Target, a PIN domain-containing protein from Gammaproteobacteria: MQQLLVSDANIVIDLEAGNLLELFFKLPYQFITPDILFEEELKAQHTHLLKLGLVLYTLNEESMIYAFELKQKNDPTSLNDLFCLSLARQERCSLLTGDRALRKVAGVEAVQTNGTIWILE

Starting binder, a 72-residue minibinder: QQEEEEEEEEEEEEREERIIKMLIKYIKFYIRKAKKGKDPKRYLKIVIVLIKLLIKLLAKREKRKKRKKKKQ

Predicted structure:
């Protein structure tokens, strides 16, 4: 099963507002996100995502170093975005994002990205 | 030009302080996960790396404080 990394709480918010959240998690993908992203952005209002099938992953020490190195090269990009990019690299999976700036950084680092519209086709 | 350089230096200091705060937060987070007994060796390796990064940034901050002190 192909892994897709959920990088943005807004994806979840938009899907829930459209009553599509359960259908989204029934798609034939394993959806993952960094544990630190979940703690900071999703846990307070979206704990039910774990029951729907969202899997939390931890960046290993090499991936943490990589994210901070990327922060030095890509100062405007948030550290949370770089954690997501780094985890996608660690797991060799696609980063699900609509942010053009993050897609550009991911392209430089040879990390595959997909937009949210792509997955709903 | 001098005003722009001061603004850029202040912004860099603020960015570094935010990174220091985030490092401390993540160190605490993974220490808590290690205490829960869920694969503690894995989390402690991450903590060690984060502490090394924190020490580097604190050393940089110390140099900046000394430079400002000399300008007074």
């Amino acid at each position: 099963m192909q892994q897709l990394l959920v990088s943005d709480a807004n994806i979840v918010i938009d899907l829930e507002a459209g009553n599509l959240l359960e259908l989204f998690f029934k798609l034939p993908y394993q959806f993952i996100t960094p544990d630190i992203l979940f703690e900071e952005e999703l846990k307070a209002q979206h704990t039910h995502l774990l029951k729907l099938g969202l899997v939390l992953y931890t960046l290993n020490e090499e991936s943490m170093i990589y994210a901070f190195e990327l922060k030095q090269k890509n100062d405007p990009t948030s550290l949370n975005d770089l954690f997501c990019l780094s985890l996608a690299r660690q797991e060799r999976c696609s980063l699900l994002t609509g942010d053009r700036a993050l897609r550009k950084v991911a392209g430089v680092e040879a990390v595959q990205t997909n937009g949210t519209i792509w997955i709903l086709e | 030009q001098q005003e722009e350089e001061e603004e850029e230096e202040e912004e860099e200091e603020e960015r570094e302080e935010r990174i220091i705060k985030m490092l401390i937060k993540y160190i605490k987070f993974y220490i808590r996960k290690a205490k829960k007994g869920k694969d503690p060796k894995r989390y402690l390796k991450i903590v060690i790396v984060l502490i090394k990064l924190l020490i580097k940034l604190l050393a940089k901050r110390e140099k900046r404080k000394k430079r400002k002190k000399k300008k007074q």

The target site combined a hydrophobic surface (Ile36, Met64, Ile65, Phe68, Leu79, Phe83) with acidic residues (Asp35, Glu39, Glu40, Glu61, Asp75), Lys71, Asn80 and a loop from Thr58 to Asn60. The binder met it with two helices. Every structure and outcome here came from prediction, and none was confirmed by experiment. Each design was made from, and compared with, the best one so far, called the incumbent.

## Design 1

Y30G removed a helix 1 side chain that hydrogen-bonded to target Asp35 and touched Ile36 and Thr58. The substitution was predicted to be neutral. Gly30 made no lasting contact, and binder Lys33 lost its salt bridge to Asp35. A new one between binder Arg18 and target Asp75 may have compensated.

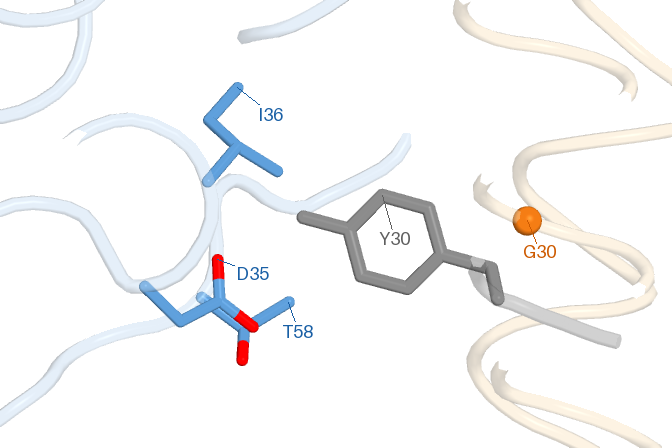
Y30G beside target Asp35, Ile36 and Thr58, with the old side chain gray, the new residue orange and target residues blue. Only one of the repeated predictions is pictured each time, with dashes for its possible hydrogen bonds; a bond that most other predictions lack is treated as absent in the text.

## Design 2

Y30F took only the hydroxyl from the same tyrosine, the group suited to bonding with target Asp35. The calculation had no preference. Phe30 rested against target Ile36 and Met64, and the Arg18 salt bridge appeared again, suggesting that the hydrogen bond was replaceable.

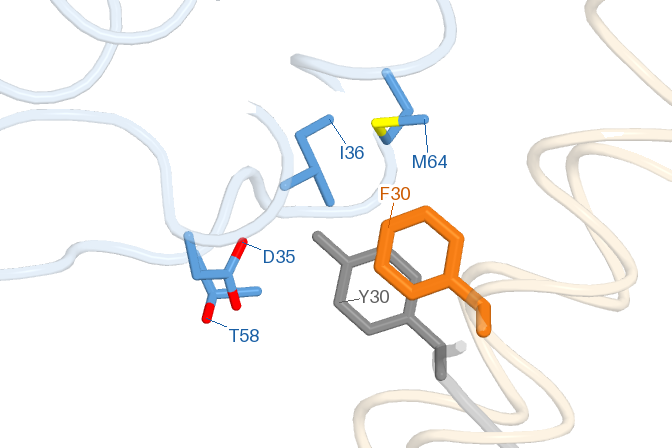
Y30F near target Asp35, Ile36, Thr58 and Met64.

## Design 3

L53E put an acid in place of a helix 2 leucine that touched target Phe68. By the model, this design was more likely to bind, and it became the incumbent. Glu53 kept that contact, while binder Val49 and Leu50 also reached Phe68. The gain may have come from helix 2 settling better around the ring, since the acid found no salt bridge on the target.

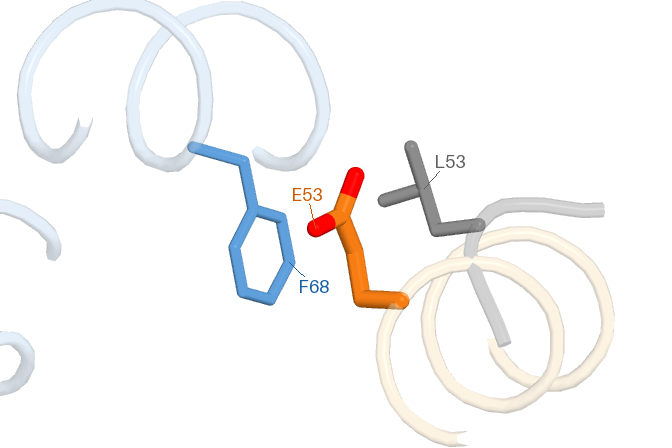
L53E next to target Phe68.

## Design 4

F29Y added a hydroxyl to a ring lying against target Asp35, Ile36 and Glu39, and I46L reshaped a side chain touching target Met64. The calculation favored the pair, and both were carried forward. Tyr29 kept the same partners, Leu46 added target Asn60, and binder Leu50 regained an earlier contact with Met64. A closer fit around Met64 was plausible, though neither substitution was tested alone.

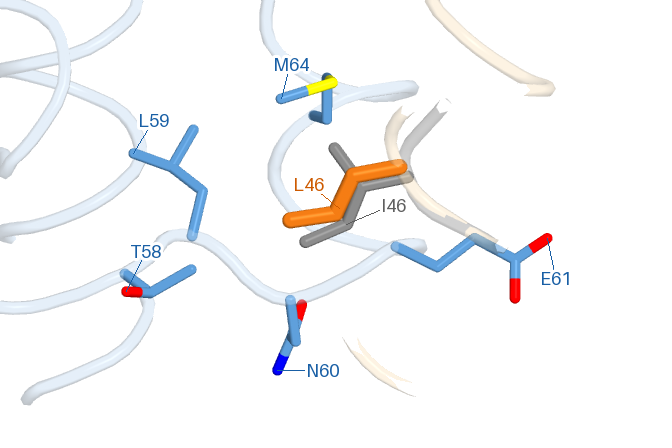
I46L beside target Thr58 to Glu61 and Met64.

## Design 5

R32S removed a salt bridge to target Glu39, while R42Y replaced an arginine that grazed target Thr58. Together they were expected neither to help nor to hurt. Ser32 had no stable partner, but Tyr42 hydrogen-bonded to the target backbone from Thr58 to Asn60. That gain may have offset the lost charge pair.

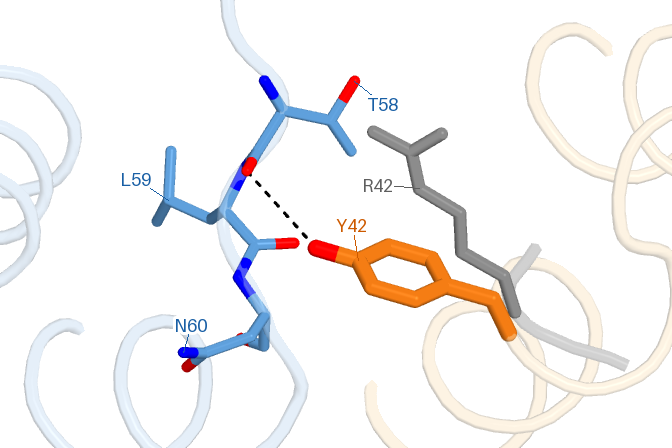
R42Y along target Thr58, Leu59 and Asn60.

## Design 6

L50N introduced an amide where leucine lay against target Met64 and Phe68. It was predicted to be strongly deleterious, and the model could not place the binder reliably. A short polar side chain would probably give up hydrophobic contact here without finding a good hydrogen-bond partner.

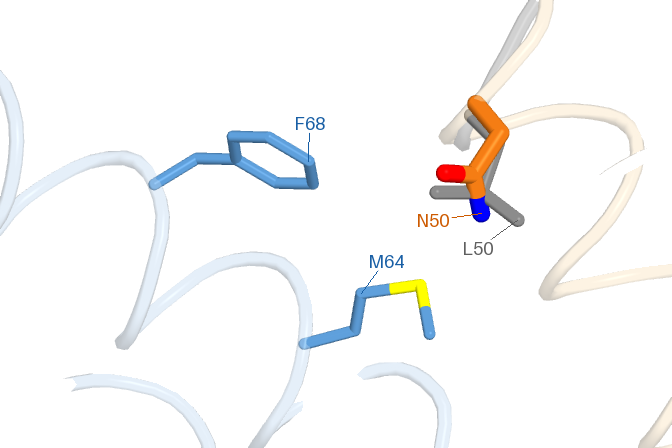
L50N, overlaid on the incumbent's pose, with target Met64 and Phe68.

## Design 7

Y30M put a flexible chain in place of the ring touching target Asp35, Ile36 and Thr58. The design was far less likely to bind, by the model, and had no dependable pose. Lost contacts did not explain this, because glycine had been tolerated here, albeit in the starting binder.

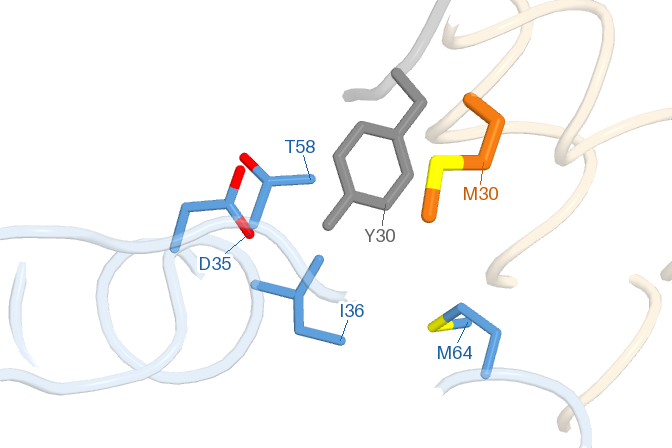
Y30M near target Asp35, Ile36, Thr58 and Met64.

## Design 8

M22L replaced a methionine touching target Leu79 and Asn80, and L46I restored isoleucine at the position touching target Asn60 and Met64. The predicted effect was neutral. Leu22 met target Glu40 instead, and Ile46 kept only Met64. Binder Val49 and Leu50 lost Met64 as Tyr30 gained it, so contacts seemed to be redistributed without net benefit.

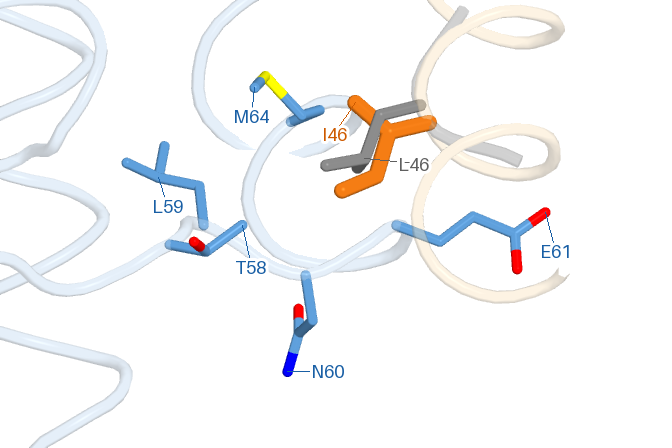
L46I beside target Thr58 to Glu61 and Met64.

## Design 9

R15I removed a salt bridge to target Asp75, and Y30L replaced the tyrosine bonded to target Asp35. The calculation heavily disfavored the combination and gave no trustworthy arrangement of the complex. Leucine may have shared methionine's difficulty at position 30, but the lost salt bridge could also have contributed.

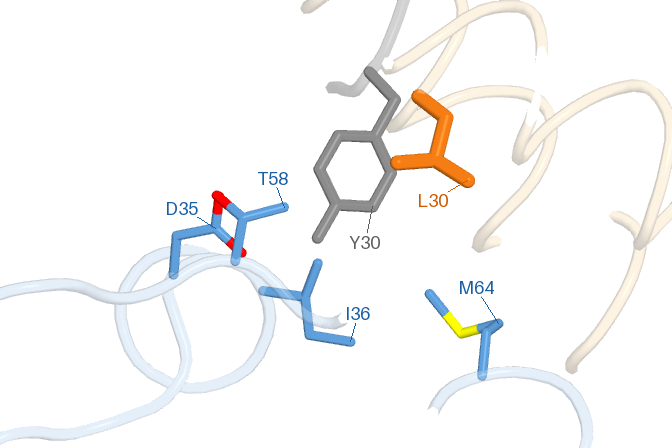
Y30L near target Asp35, Ile36, Thr58 and Met64.

## Design 10

L23V and L46V shortened two leucines, the first touching target Phe68 and the second Asn60 and Met64. This was expected to hurt. Both valines kept those partners, but binder Tyr26 lost target Glu40 and binder Val49 lost Phe68. The smaller side chains may have loosened the fit, and valine also suits helices less well.

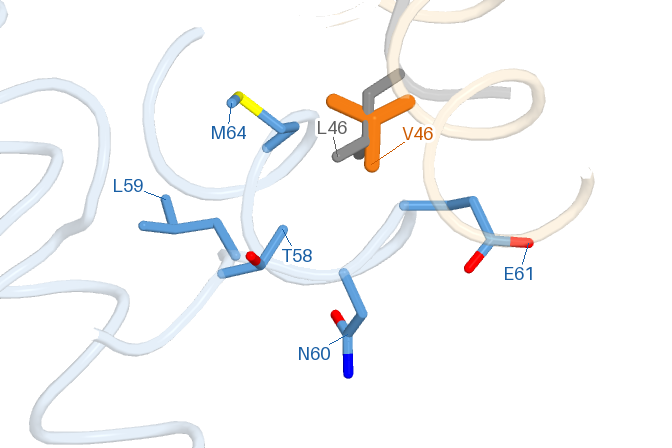
L46V beside target Thr58 to Glu61 and Met64.

## Design 11

R15H and K25L replaced the residues forming salt bridges to target Asp75 and Glu40, respectively. By the model, binding was about as likely as before. His15 hydrogen-bonded to target Lys71, Leu25 still touched Glu40, and binder Tyr26 gained a hydrogen bond to that acid. These polar contacts may have covered the losses.

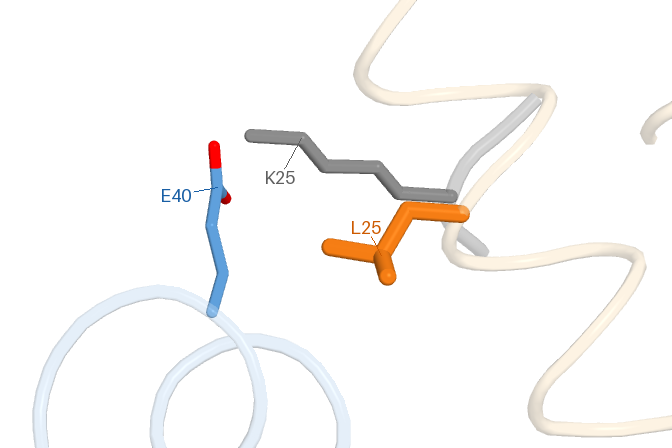
K25L next to target Glu40.

## Design 12

K25R exchanged the base paired with target Glu40, and E53Q removed the charge beside target Phe68. The calculation rated this design level with the incumbent. Arg25 preserved the salt bridge and Gln53 stayed against the ring, hinting that position 53 did not need a negative charge.

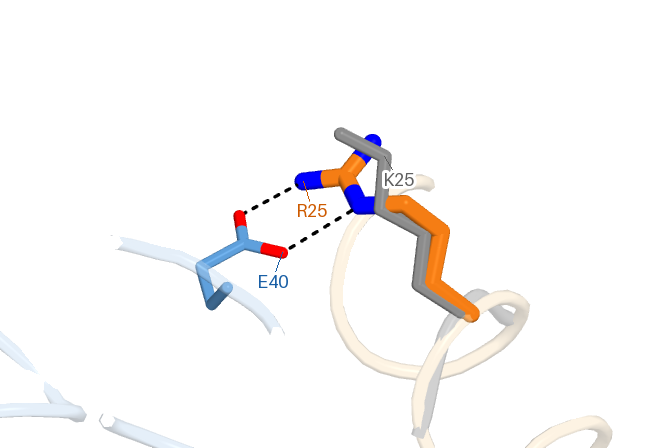
K25R next to target Glu40.

## Design 13

Y26L replaced a tyrosine that lay against target Ile36, Glu40 and Phe83 and hydrogen-bonded to Asn80. R42S shortened the arginine at the fringe of target Thr58. The pair was predicted to be deleterious. Ser42 had no lasting contact, while Leu26 kept the packing partners but lost the hydrogen bond, and binder Lys25 lost its salt bridge. Position 26 was the likelier cause, given how little Arg42 had touched.

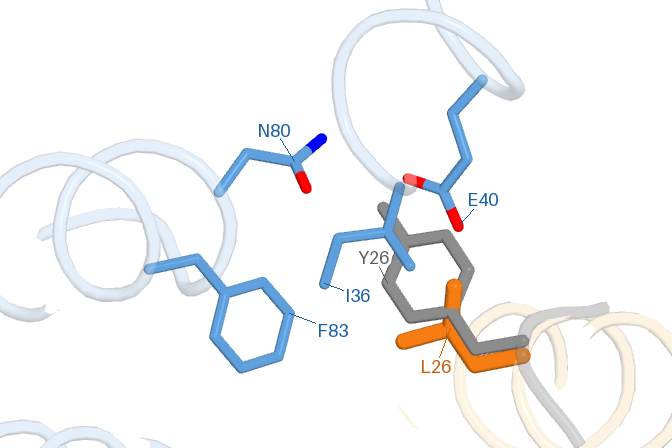
Y26L among target Ile36, Glu40, Asn80 and Phe83.

## Design 14

Y30W enlarged the ring beside target Asp35, Ile36 and Thr58, L46F added bulk against Asn60 and Met64, and E53P put proline next to Phe68. The set was expected to hurt badly, and no credible pose emerged. Crowding by the rings or disruption of helix 2 by proline could each have been responsible.

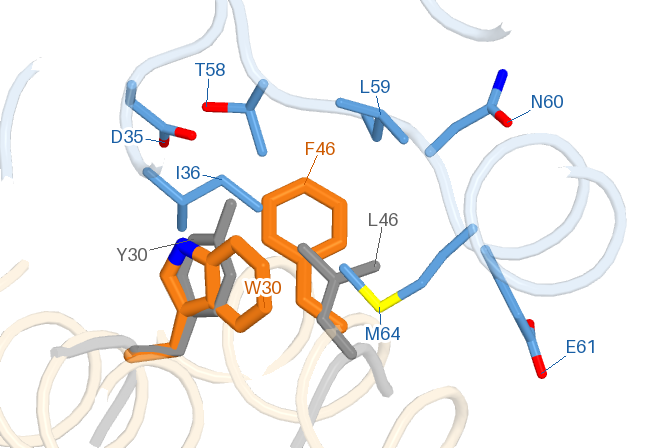
Y30W and L46F, overlaid on the incumbent's pose, with target Asp35, Ile36, Thr58 to Glu61 and Met64.

## Design 15

M22Q placed an amide against target Leu79 and Asn80. K25R and K45R replaced lysines, one paired with target Glu40 and the other brushing Glu61. The calculation favored this design, making it the incumbent. Gln22 kept Leu79 and hydrogen-bonded to Asn80, Arg25 retained the salt bridge, and Arg45 leaned more fully against Glu61. The new hydrogen bond was a plausible source of the gain, although no design isolated it.

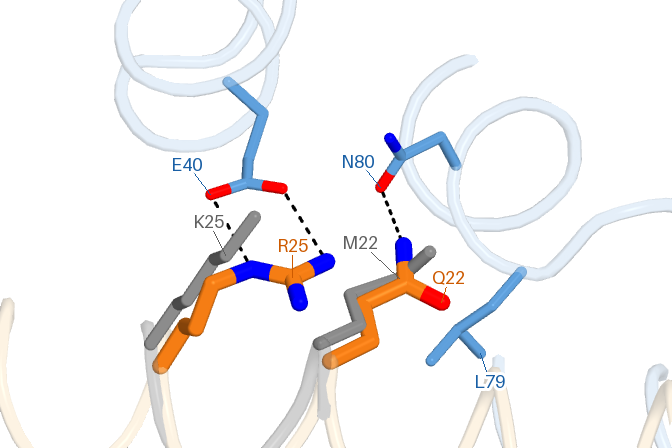
M22Q and K25R near target Glu40, Leu79 and Asn80.

## Design 16

I19L altered a residue in only marginal contact with target Lys71 and Leu79, while R67A removed an arginine with no regular target partner. The pair was predicted to be beneficial, and both were kept. Leu19 and binder Tyr26 now lay against Leu79, and binder Glu12 no longer sat near the like-charged target Asp75. Better packing and less repulsion may have helped. Ala67 made no stable contact, though an indirect effect remained possible.

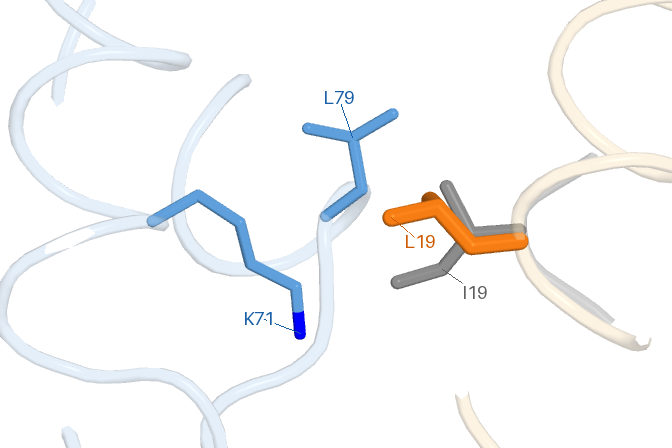
I19L near target Lys71 and Leu79.

## Design 17

R15L removed the salt bridge to target Asp75. Y26M replaced the tyrosine touching target Ile36, Glu40, Leu79 and Phe83 and bonded to Asn80, and E62A changed a residue without steady target contact. The model made this design less likely to bind. Leu15 and Ala62 had no lasting partners, and Met26 kept only Ile36 and Phe83. As in design 13, losing the tyrosine probably mattered, though the missing salt bridge may have added to the cost.

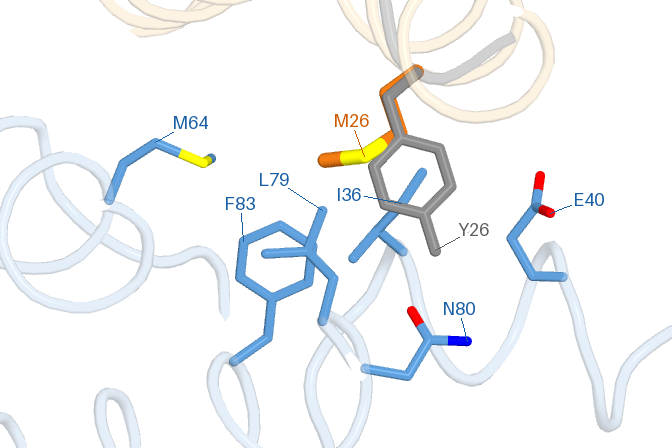
Y26M among target Ile36, Glu40, Met64, Leu79, Asn80 and Phe83.

## What the target wants

Design 16 was the overall best, carrying I19L, M22Q, K25R, F29Y, K45R, I46L, L53E and R67A. It had a confidently modelled interface and was predicted to be far more likely to bind than the start.

Final sequence: QQEEEEEEEEEEEEREERLIKQLIRYIKYYIRKAKKGKDPKRYLRLVIVLIKELIKLLAKREKRKKAKKKKQ

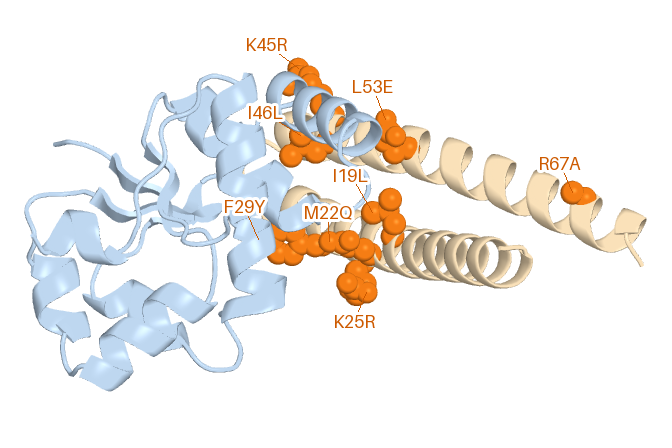
The final complex, with the target pale blue, the binder pale orange and side chains that differ from the start as orange spheres.

On helix 1, the predictions favored Tyr26 spanning target Ile36, Leu79 and Phe83 while bonding to Asn80, supported by binder Leu19 and Gln22, with Tyr29 over target Ile36 and its neighboring acids. Around target Met64 and Phe68, they favored medium-sized aliphatic side chains, namely binder Leu23, Leu46, Val49 and Leu50, with a polar residue such as glutamate at 53. Binder arginines at 15, 25 and 32 complemented target Asp75, Glu40 and Glu39, though each of these salt bridges could be traded for other contacts.

The clearest predicted liabilities were asparagine at binder position 50 and methionine at 30, where tyrosine was retained and phenylalanine and glycine had been tolerated early on. With less certainty, because the substitutions came in groups, the predictions also argued against aliphatic residues at 26, valines at 23 and 46, isoleucine at 15 with leucine at 30, and larger rings at 30 and 46 combined with proline at 53.